Client: My target is RNA 2',3'-cyclic phosphodiesterase from Hyphomicrobiales: MPRLFTGIEVPPETGLMLGAFRGGLPGARWVEPSDYHVTLRFIGDVDGGMAEEIAAALAEARPRPPLTLALDGLASFGGERPHALFARVVPDPDLSELQAEHERILRQLGAEPDTRRFTPHVTLARLKRGAGPDGVAQYLAMQPVFPRLTFTARRVALYSARDSVGGGPYVVEAAYPLDDDPAPLGPA

The starting design is a 64-residue minibinder: GIVLKVGEGTMHAYFRGNQLTIILERDRGRRRGVMIARVRDVDDALSLVMRLYRLLVRRYERSQ

Predicted complex (target, then binder):
Amino acid sequence: MPRLFTGIEVPPETGLMLGAFRGGLPGARWVEPSDYHVTLRFIGDVDGGMAEEIAAALAEARPRPPLTLALDGLASFGGERPHALFARVVPDPDLSELQAEHERILRQLGAEPDTRRFTPHVTLARLKRGAGPDGVAQYLAMQPVFPRLTFTARRVALYSARDSVGGGPYVVEAAYPLDDDPAPLGPA
Amino acid sequence: GIVLKVGEGTMHAYFRGNQLTIILERDRGRRRGVMIARVRDVDDALSLVMRLYRLLVRRYERSQ
Repeated sequence: MPRLFTGIEVPPETGLMLGAFRGGLPGARWVEPSDYHVTLRFIGDVDGGMAEEIAAALAEARPRPPLTLALDGLASFGGERPHALFARVVPDPDLSELQAEHERILRQLGAEPDTRRFTPHVTLARLKRGAGPDGVAQYLAMQPVFPRLTFTARRVALYSARDSVGGGPYVVEAAYPLDDDPAPLGPA
Repeated sequence: GIVLKVGEGTMHAYFRGNQLTIILERDRGRRRGVMIARVRDVDDALSLVMRLYRLLVRRYERSQ
């Protein structure tokens, strides 16, 4: 029974640079760079038939050119009980519109609406009990100035978290190129 | 490659290595969707192609 979400892969070179921030935060469970992503739409546990319906429906999304995205800044979610450390995605209207289309597609298939505000980010670590706000603040104070990291997203991924308890590993079950002028089909 | 007709559109399927590429064309080629899936072998790819084809045909028939 796959546990699904849609997202954008972080390219390996960007992931390597983000990997330099790993370590130095007690209670952190660090995400592997190969699992870094920007979540578009969490789907959750579905059966195989529904997973295939979702995969097919995502192929019907409007064609789009590649997205140029930027990461800038580190932060945490959870306030007084931090639960994630992340890199911020610089707001991008095209990314937000893509997320909204995925929301519409999933709702048309009967998924419950996701009422959370879209806050795009790349999770670097999950934080368990013992990572308090002071620990996170100290970690952040010790980091160098975050370099603005720019990358081009050339596809959207449908991920499964089959063997994950949060933070990875994730499997790309299907991918959907971002190319609004694809090359003609070659001869059969 | 496999070419299957779905209503007024077509589904093209190509298998190479462990990768299945599916291209959906509709509106006389004006709309084009692409899906790339990981598959284990050709039997797995063909099974997925046929399941997706049947799903798309049912979806087309419901829209009539």

Where does it sit?

Consultant: Its fourth strand pairs with the target strand around Ala175, while its helix lies against an acidic target helix bearing Glu52, Glu53 and Glu60. All structures and binding effects here are predicted, not measured.

Client: The first step is I23Y. Ile23, on the binder's third strand, only grazes target Leu185.

Consultant: Predicted affinity falls sharply, so Ile23 stays. The variant cannot be placed reliably on the target; perhaps the larger, more polar tyrosine disturbs the binder's own packing.

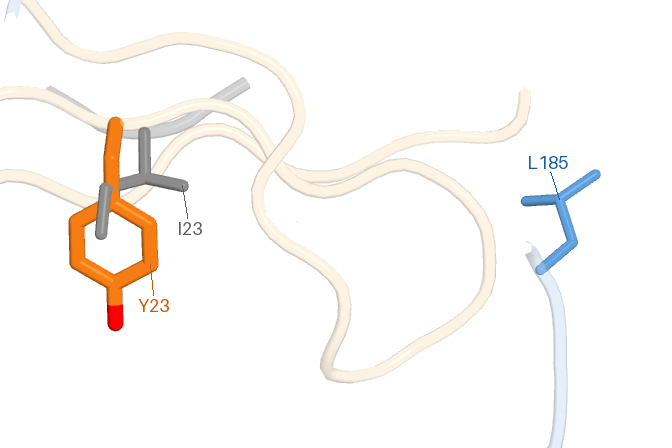
I23Y beside target Leu185, with the old side chain gray, the new one orange and target residues blue. The close-ups each come from a single predicted structure, whose polar contacts are dashed; only those that persist from model to model count as bonds in the text.

Client: What about R32V? Arg32, on the fourth strand, rests against target Pro182 and hydrogen-bonds to its backbone.

Consultant: There is a large fall in predicted affinity, and Arg32 is kept. No dependable binding arrangement emerges. Valine probably lacks the reach for that target loop, and its side chain cannot donate a hydrogen bond.

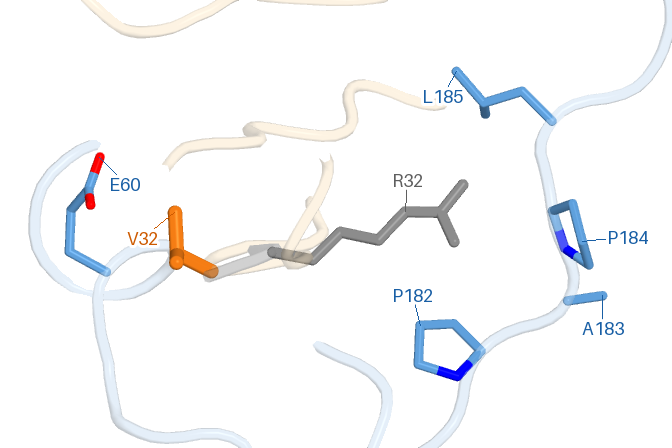
R32V laid onto the parent's pose, near target Glu60 and Pro182 through Leu185.

Client: D44H changes a binder helix residue with no steady target contact.

Consultant: Predicted affinity rises, and the mutation enters the parent sequence. His44 only brushes target Glu52, but binder Ala37 now meets target Ala174, and binder Arg38 touches target Val171 and pairs backbones with Glu173. Binder Met35 and Leu55 lose touch with target Ala174 and Glu53, respectively. Removing a negative charge near Glu52 may let the binder settle better.

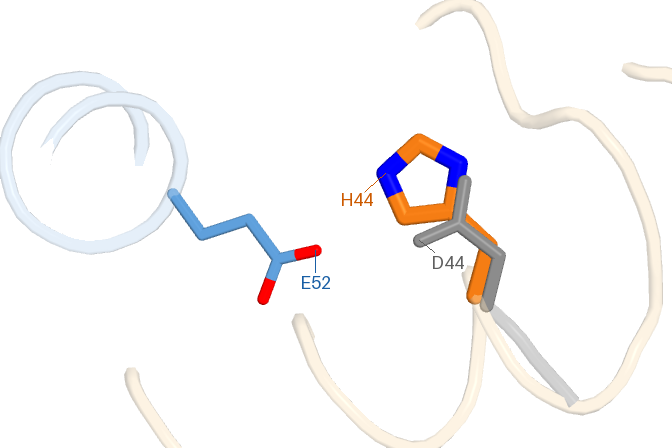
D44H near target Glu52, with the old binder laid onto the new pose.

Client: Next is I36P. Binder Ile36 shares a backbone hydrogen bond with target Ala175 and leans on Pro177.

Consultant: Predicted affinity falls, so Ile36 remains. The binder sits differently, with Pro36 just reaching target Pro12. Proline has no backbone amide hydrogen and fits strands poorly, which likely disrupts the pairing.

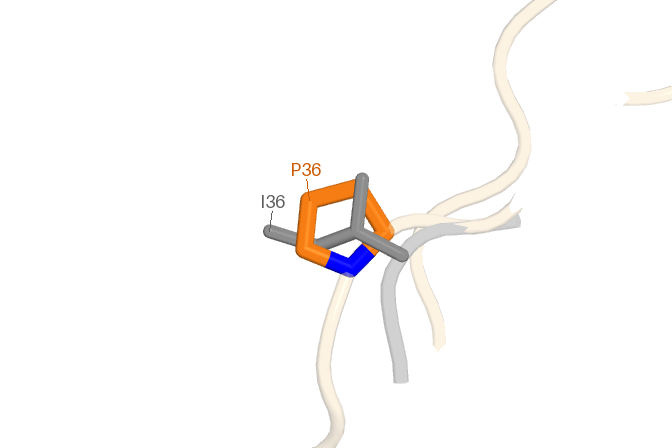
I36P, with the old binder laid onto the new pose and no target residue near enough to draw.

Client: And L55F? Leu55, on the binder helix, lies against target Ala56 and Ala57.

Consultant: This step makes predicted affinity fall steeply, and leucine is retained. The binder's position becomes uncertain. Those small alanines let the helices approach closely, probably leaving too little room for a rigid ring.

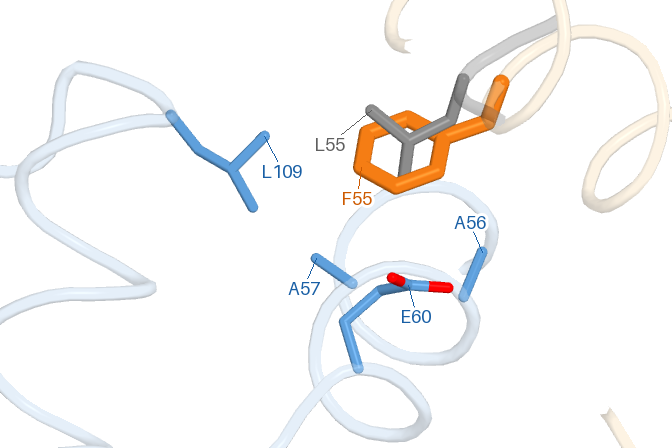
L55F with target Ala56, Ala57, Glu60 and Leu109.

Client: R38F alters the fourth strand. Arg38 contacts target Val171 and Glu173, making both a salt bridge and a backbone hydrogen bond with the glutamate.

Consultant: Predicted affinity is about unchanged, so the parent sequence stands. Phe38 lies against target Val172, Ala174 and Ala175. Binder Met35, Ile36 and Leu55 gain contacts, while Ala37 and Arg51 lose some and Ser47 loses its hydrogen bond to target Glu52. The gains and losses may cancel.

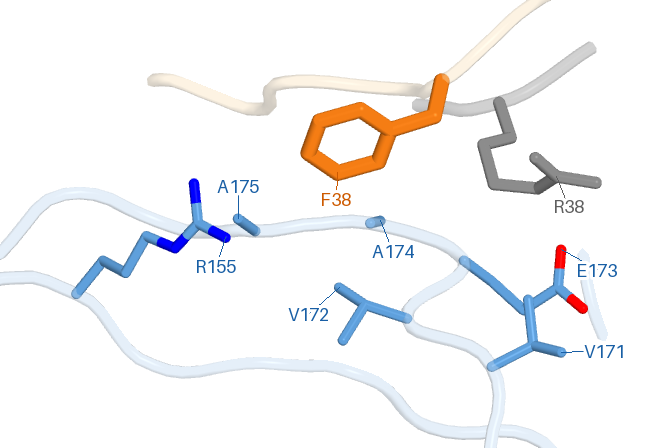
R38F with target Arg155 and Val171 through Ala175.

Client: How does R59Y fare? Arg59, on the binder helix, lies along target Glu60 and forms a salt bridge with it.

Consultant: Predicted affinity falls a long way, and Arg59 stays. No trustworthy placement is found. Tyrosine cannot supply the positive charge, which suggests that this pairing matters, though the ring's bulk could also hurt.

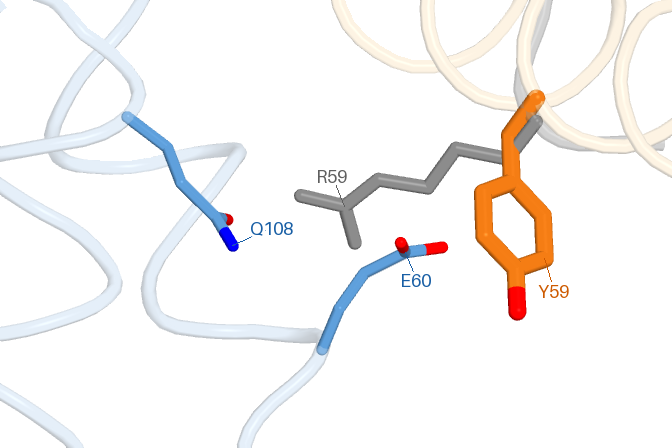
R59Y laid onto the parent's pose, near target Glu60 and Gln108.

Client: R51E reverses a charge on the same helix. Arg51 touches target Gly49 and forms salt bridges with Glu52 and Glu53.

Consultant: Predicted affinity falls heavily, so the mutation is dropped. The complex has no well-defined arrangement, plausibly because the target's glutamates repel the new one.

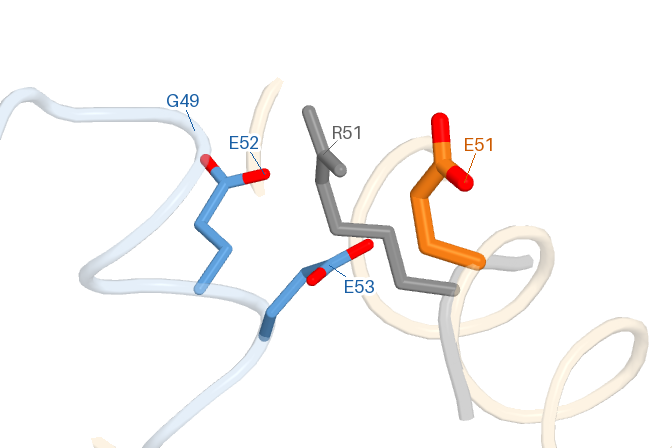
R51E laid onto the parent's pose, facing target Gly49, Glu52 and Glu53.

Client: Then comes R26N, on the third strand, where Arg26 forms a salt bridge with target Glu60.

Consultant: Predicted affinity rises greatly, and Asn26 joins the parent sequence. It has no steady target contact at this step, so the contacts don't explain the gain. One possibility is that Arg26 competes with binder Arg59 for Glu60.

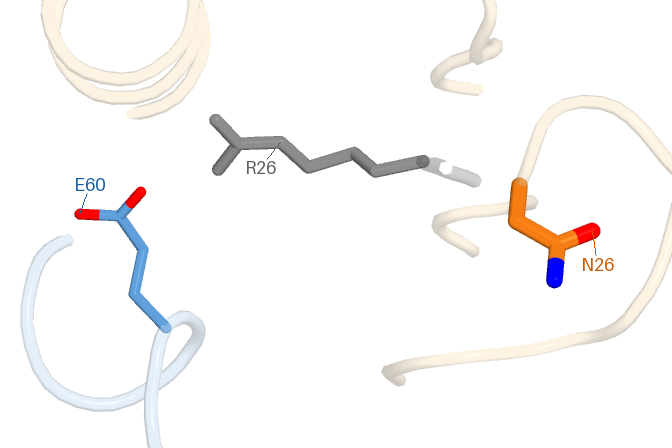
R26N with target Glu60.

Client: G33V adds a side chain on the fourth strand, where Gly33 makes no consistent contact with the target.

Consultant: It brings a rise in predicted affinity and is carried forward. Val33 rests on target Pro177. That nonpolar contact probably helps, and valine's preference for strands may steady the backbone.

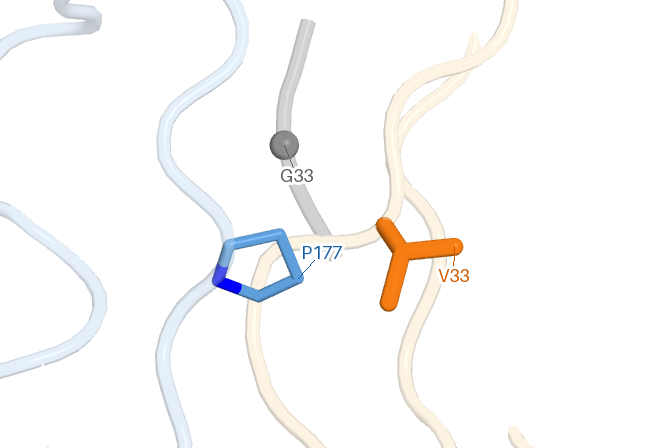
G33V by target Pro177, with the old binder laid onto the new pose.

Client: What of R31H? Binder Arg31, earlier in that strand, skims target Asp181.

Consultant: Predicted affinity holds roughly level, and Arg31 is kept. Histidine meets Asp181 just as lightly, so this position seems to contribute little.

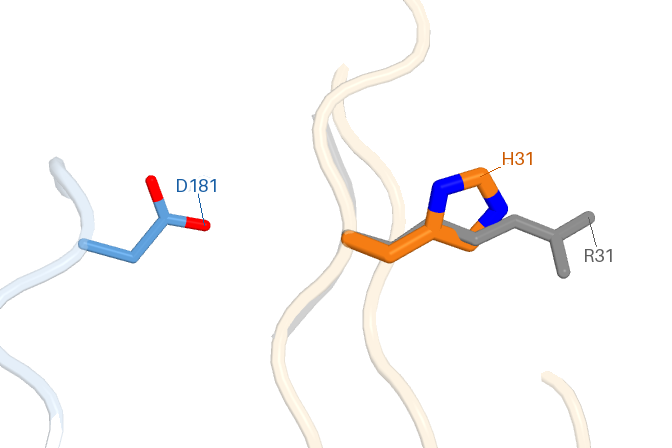
R31H with target Asp181.

Client: R38K revisits binder Arg38, with its contact to target Val171 and its packing, salt bridge and backbone bond with Glu173.

Consultant: Predicted affinity hardly moves, leaving the parent sequence as it is. Lys38 still touches Glu173 and keeps the backbone bond, but loses the salt bridge and the Val171 contact. Together with R38F, this suggests the salt bridge is dispensable.

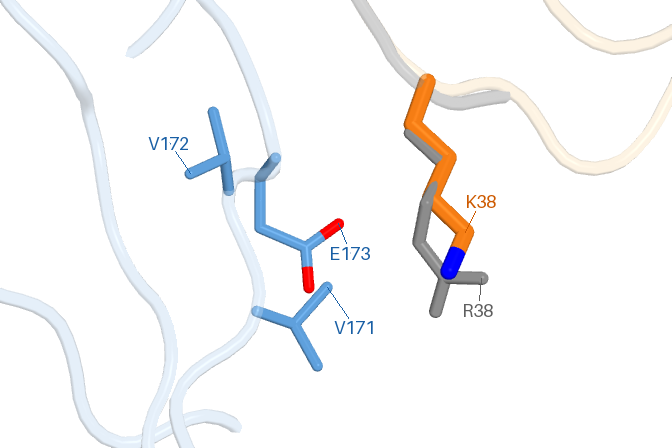
R38K with target Val171, Val172 and Glu173.

Client: And M35L? Met35, on the fourth strand, sits against target Ala59 and Tyr176.

Consultant: Predicted affinity stays much the same, and methionine remains. Leu35 keeps only the Tyr176 contact, so a nonpolar side chain against that ring may be enough.

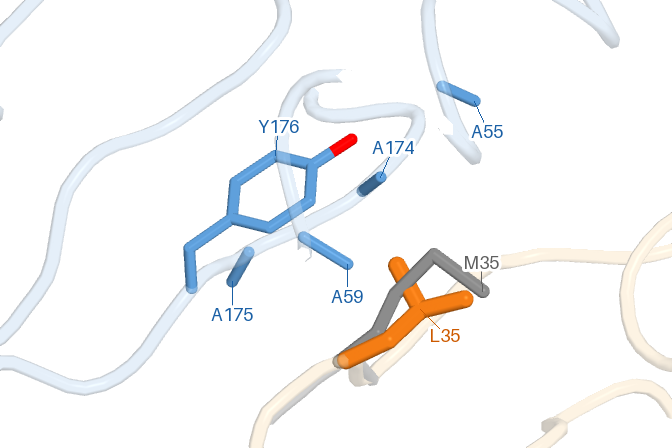
M35L with target Ala55, Ala59 and Ala174 through Tyr176.

Client: In R51P, the binder arginine being replaced lies against target Glu52 and Glu53, with salt bridges to both.

Consultant: The fall in predicted affinity is large, so Arg51 stays. Pro51 scarcely reaches target Ala56; binder Leu55 loses its contact there, while binder Ser47 gains one with target Glu52. Proline likely distorts the helix and leaves this patch poorly covered.

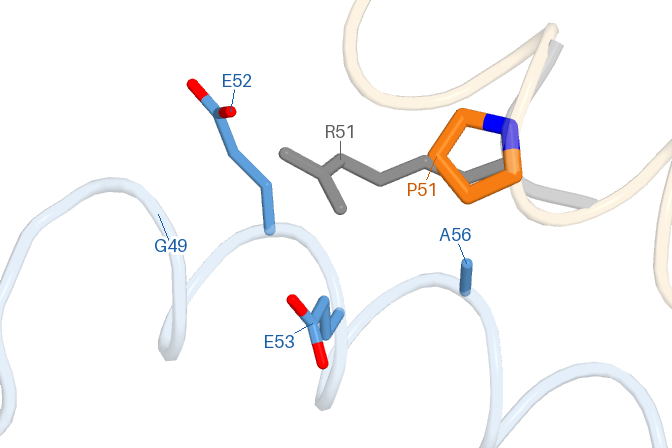
R51P with target Gly49, Glu52, Glu53 and Ala56.

Client: R51I replaces that same arginine, salt-bridged to target Glu52 and Glu53.

Consultant: Predicted affinity is essentially steady, and the parent sequence is unchanged. Ile51 nestles against target Glu52, Glu53 and Ala56. Packing can apparently substitute for the salt bridges, so the glutamate and proline results more likely reflect repulsion and helix distortion than the missing positive charge.

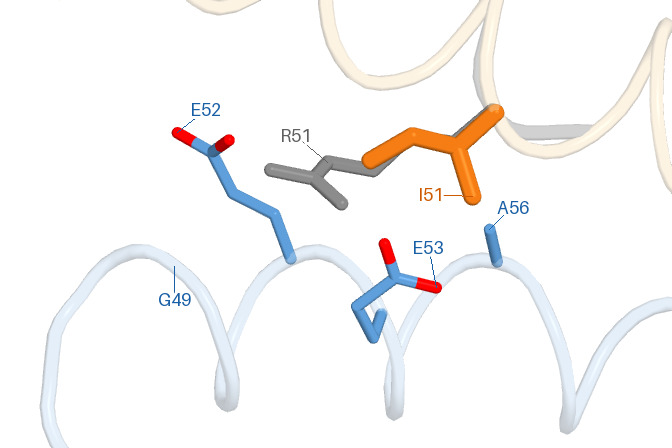
R51I with target Gly49, Glu52, Glu53 and Ala56.

Client: Which design comes out best overall?

Consultant: The one carrying D44H, R26N and G33V, with predicted affinity far above the start: GIVLKVGEGTMHAYFRGNQLTIILENDRGRRRVVMIARVRDVDHALSLVMRLYRLLVRRYERSQ

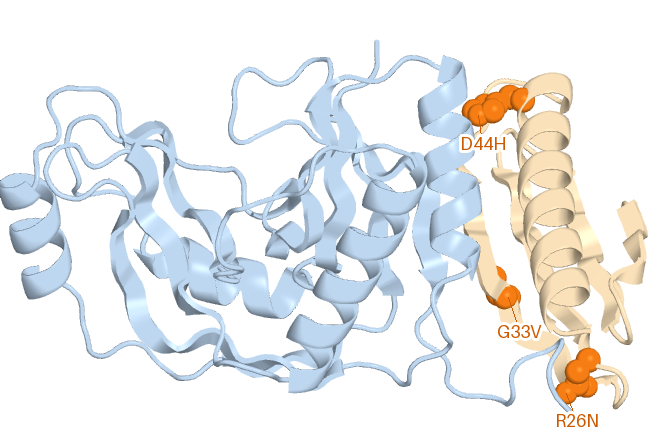
The final complex, target pale blue and binder pale orange, with the D44H, R26N and G33V side chains as orange spheres.

Client: So what does this target want from a binder?

Consultant: The predictions favor a paired strand beside a closely fitted helix. On the strand, binder Ile36 and Arg38 bond to the backbones of target Ala175 and Glu173, although position 38 also accepts lysine or phenylalanine. Valine at 33 and methionine or leucine at 35 suit target Pro177 and Tyr176. The long binder Arg32 is favored over valine, and in the final complex reaches target Pro63, Asp179 and Pro184. Asparagine is preferred to arginine at binder position 26, where it also ends up against Pro184.

On the binder helix, the predictions favor histidine over aspartate at 44, arginine or isoleucine at 51, leucine at 55 against the target's alanines, and arginine at 59 for target Glu60. They disfavor acidic residues facing target Glu52 and Glu53, proline at binder positions 36 and 51, and the aromatic replacements tried at 23, 55 and 59.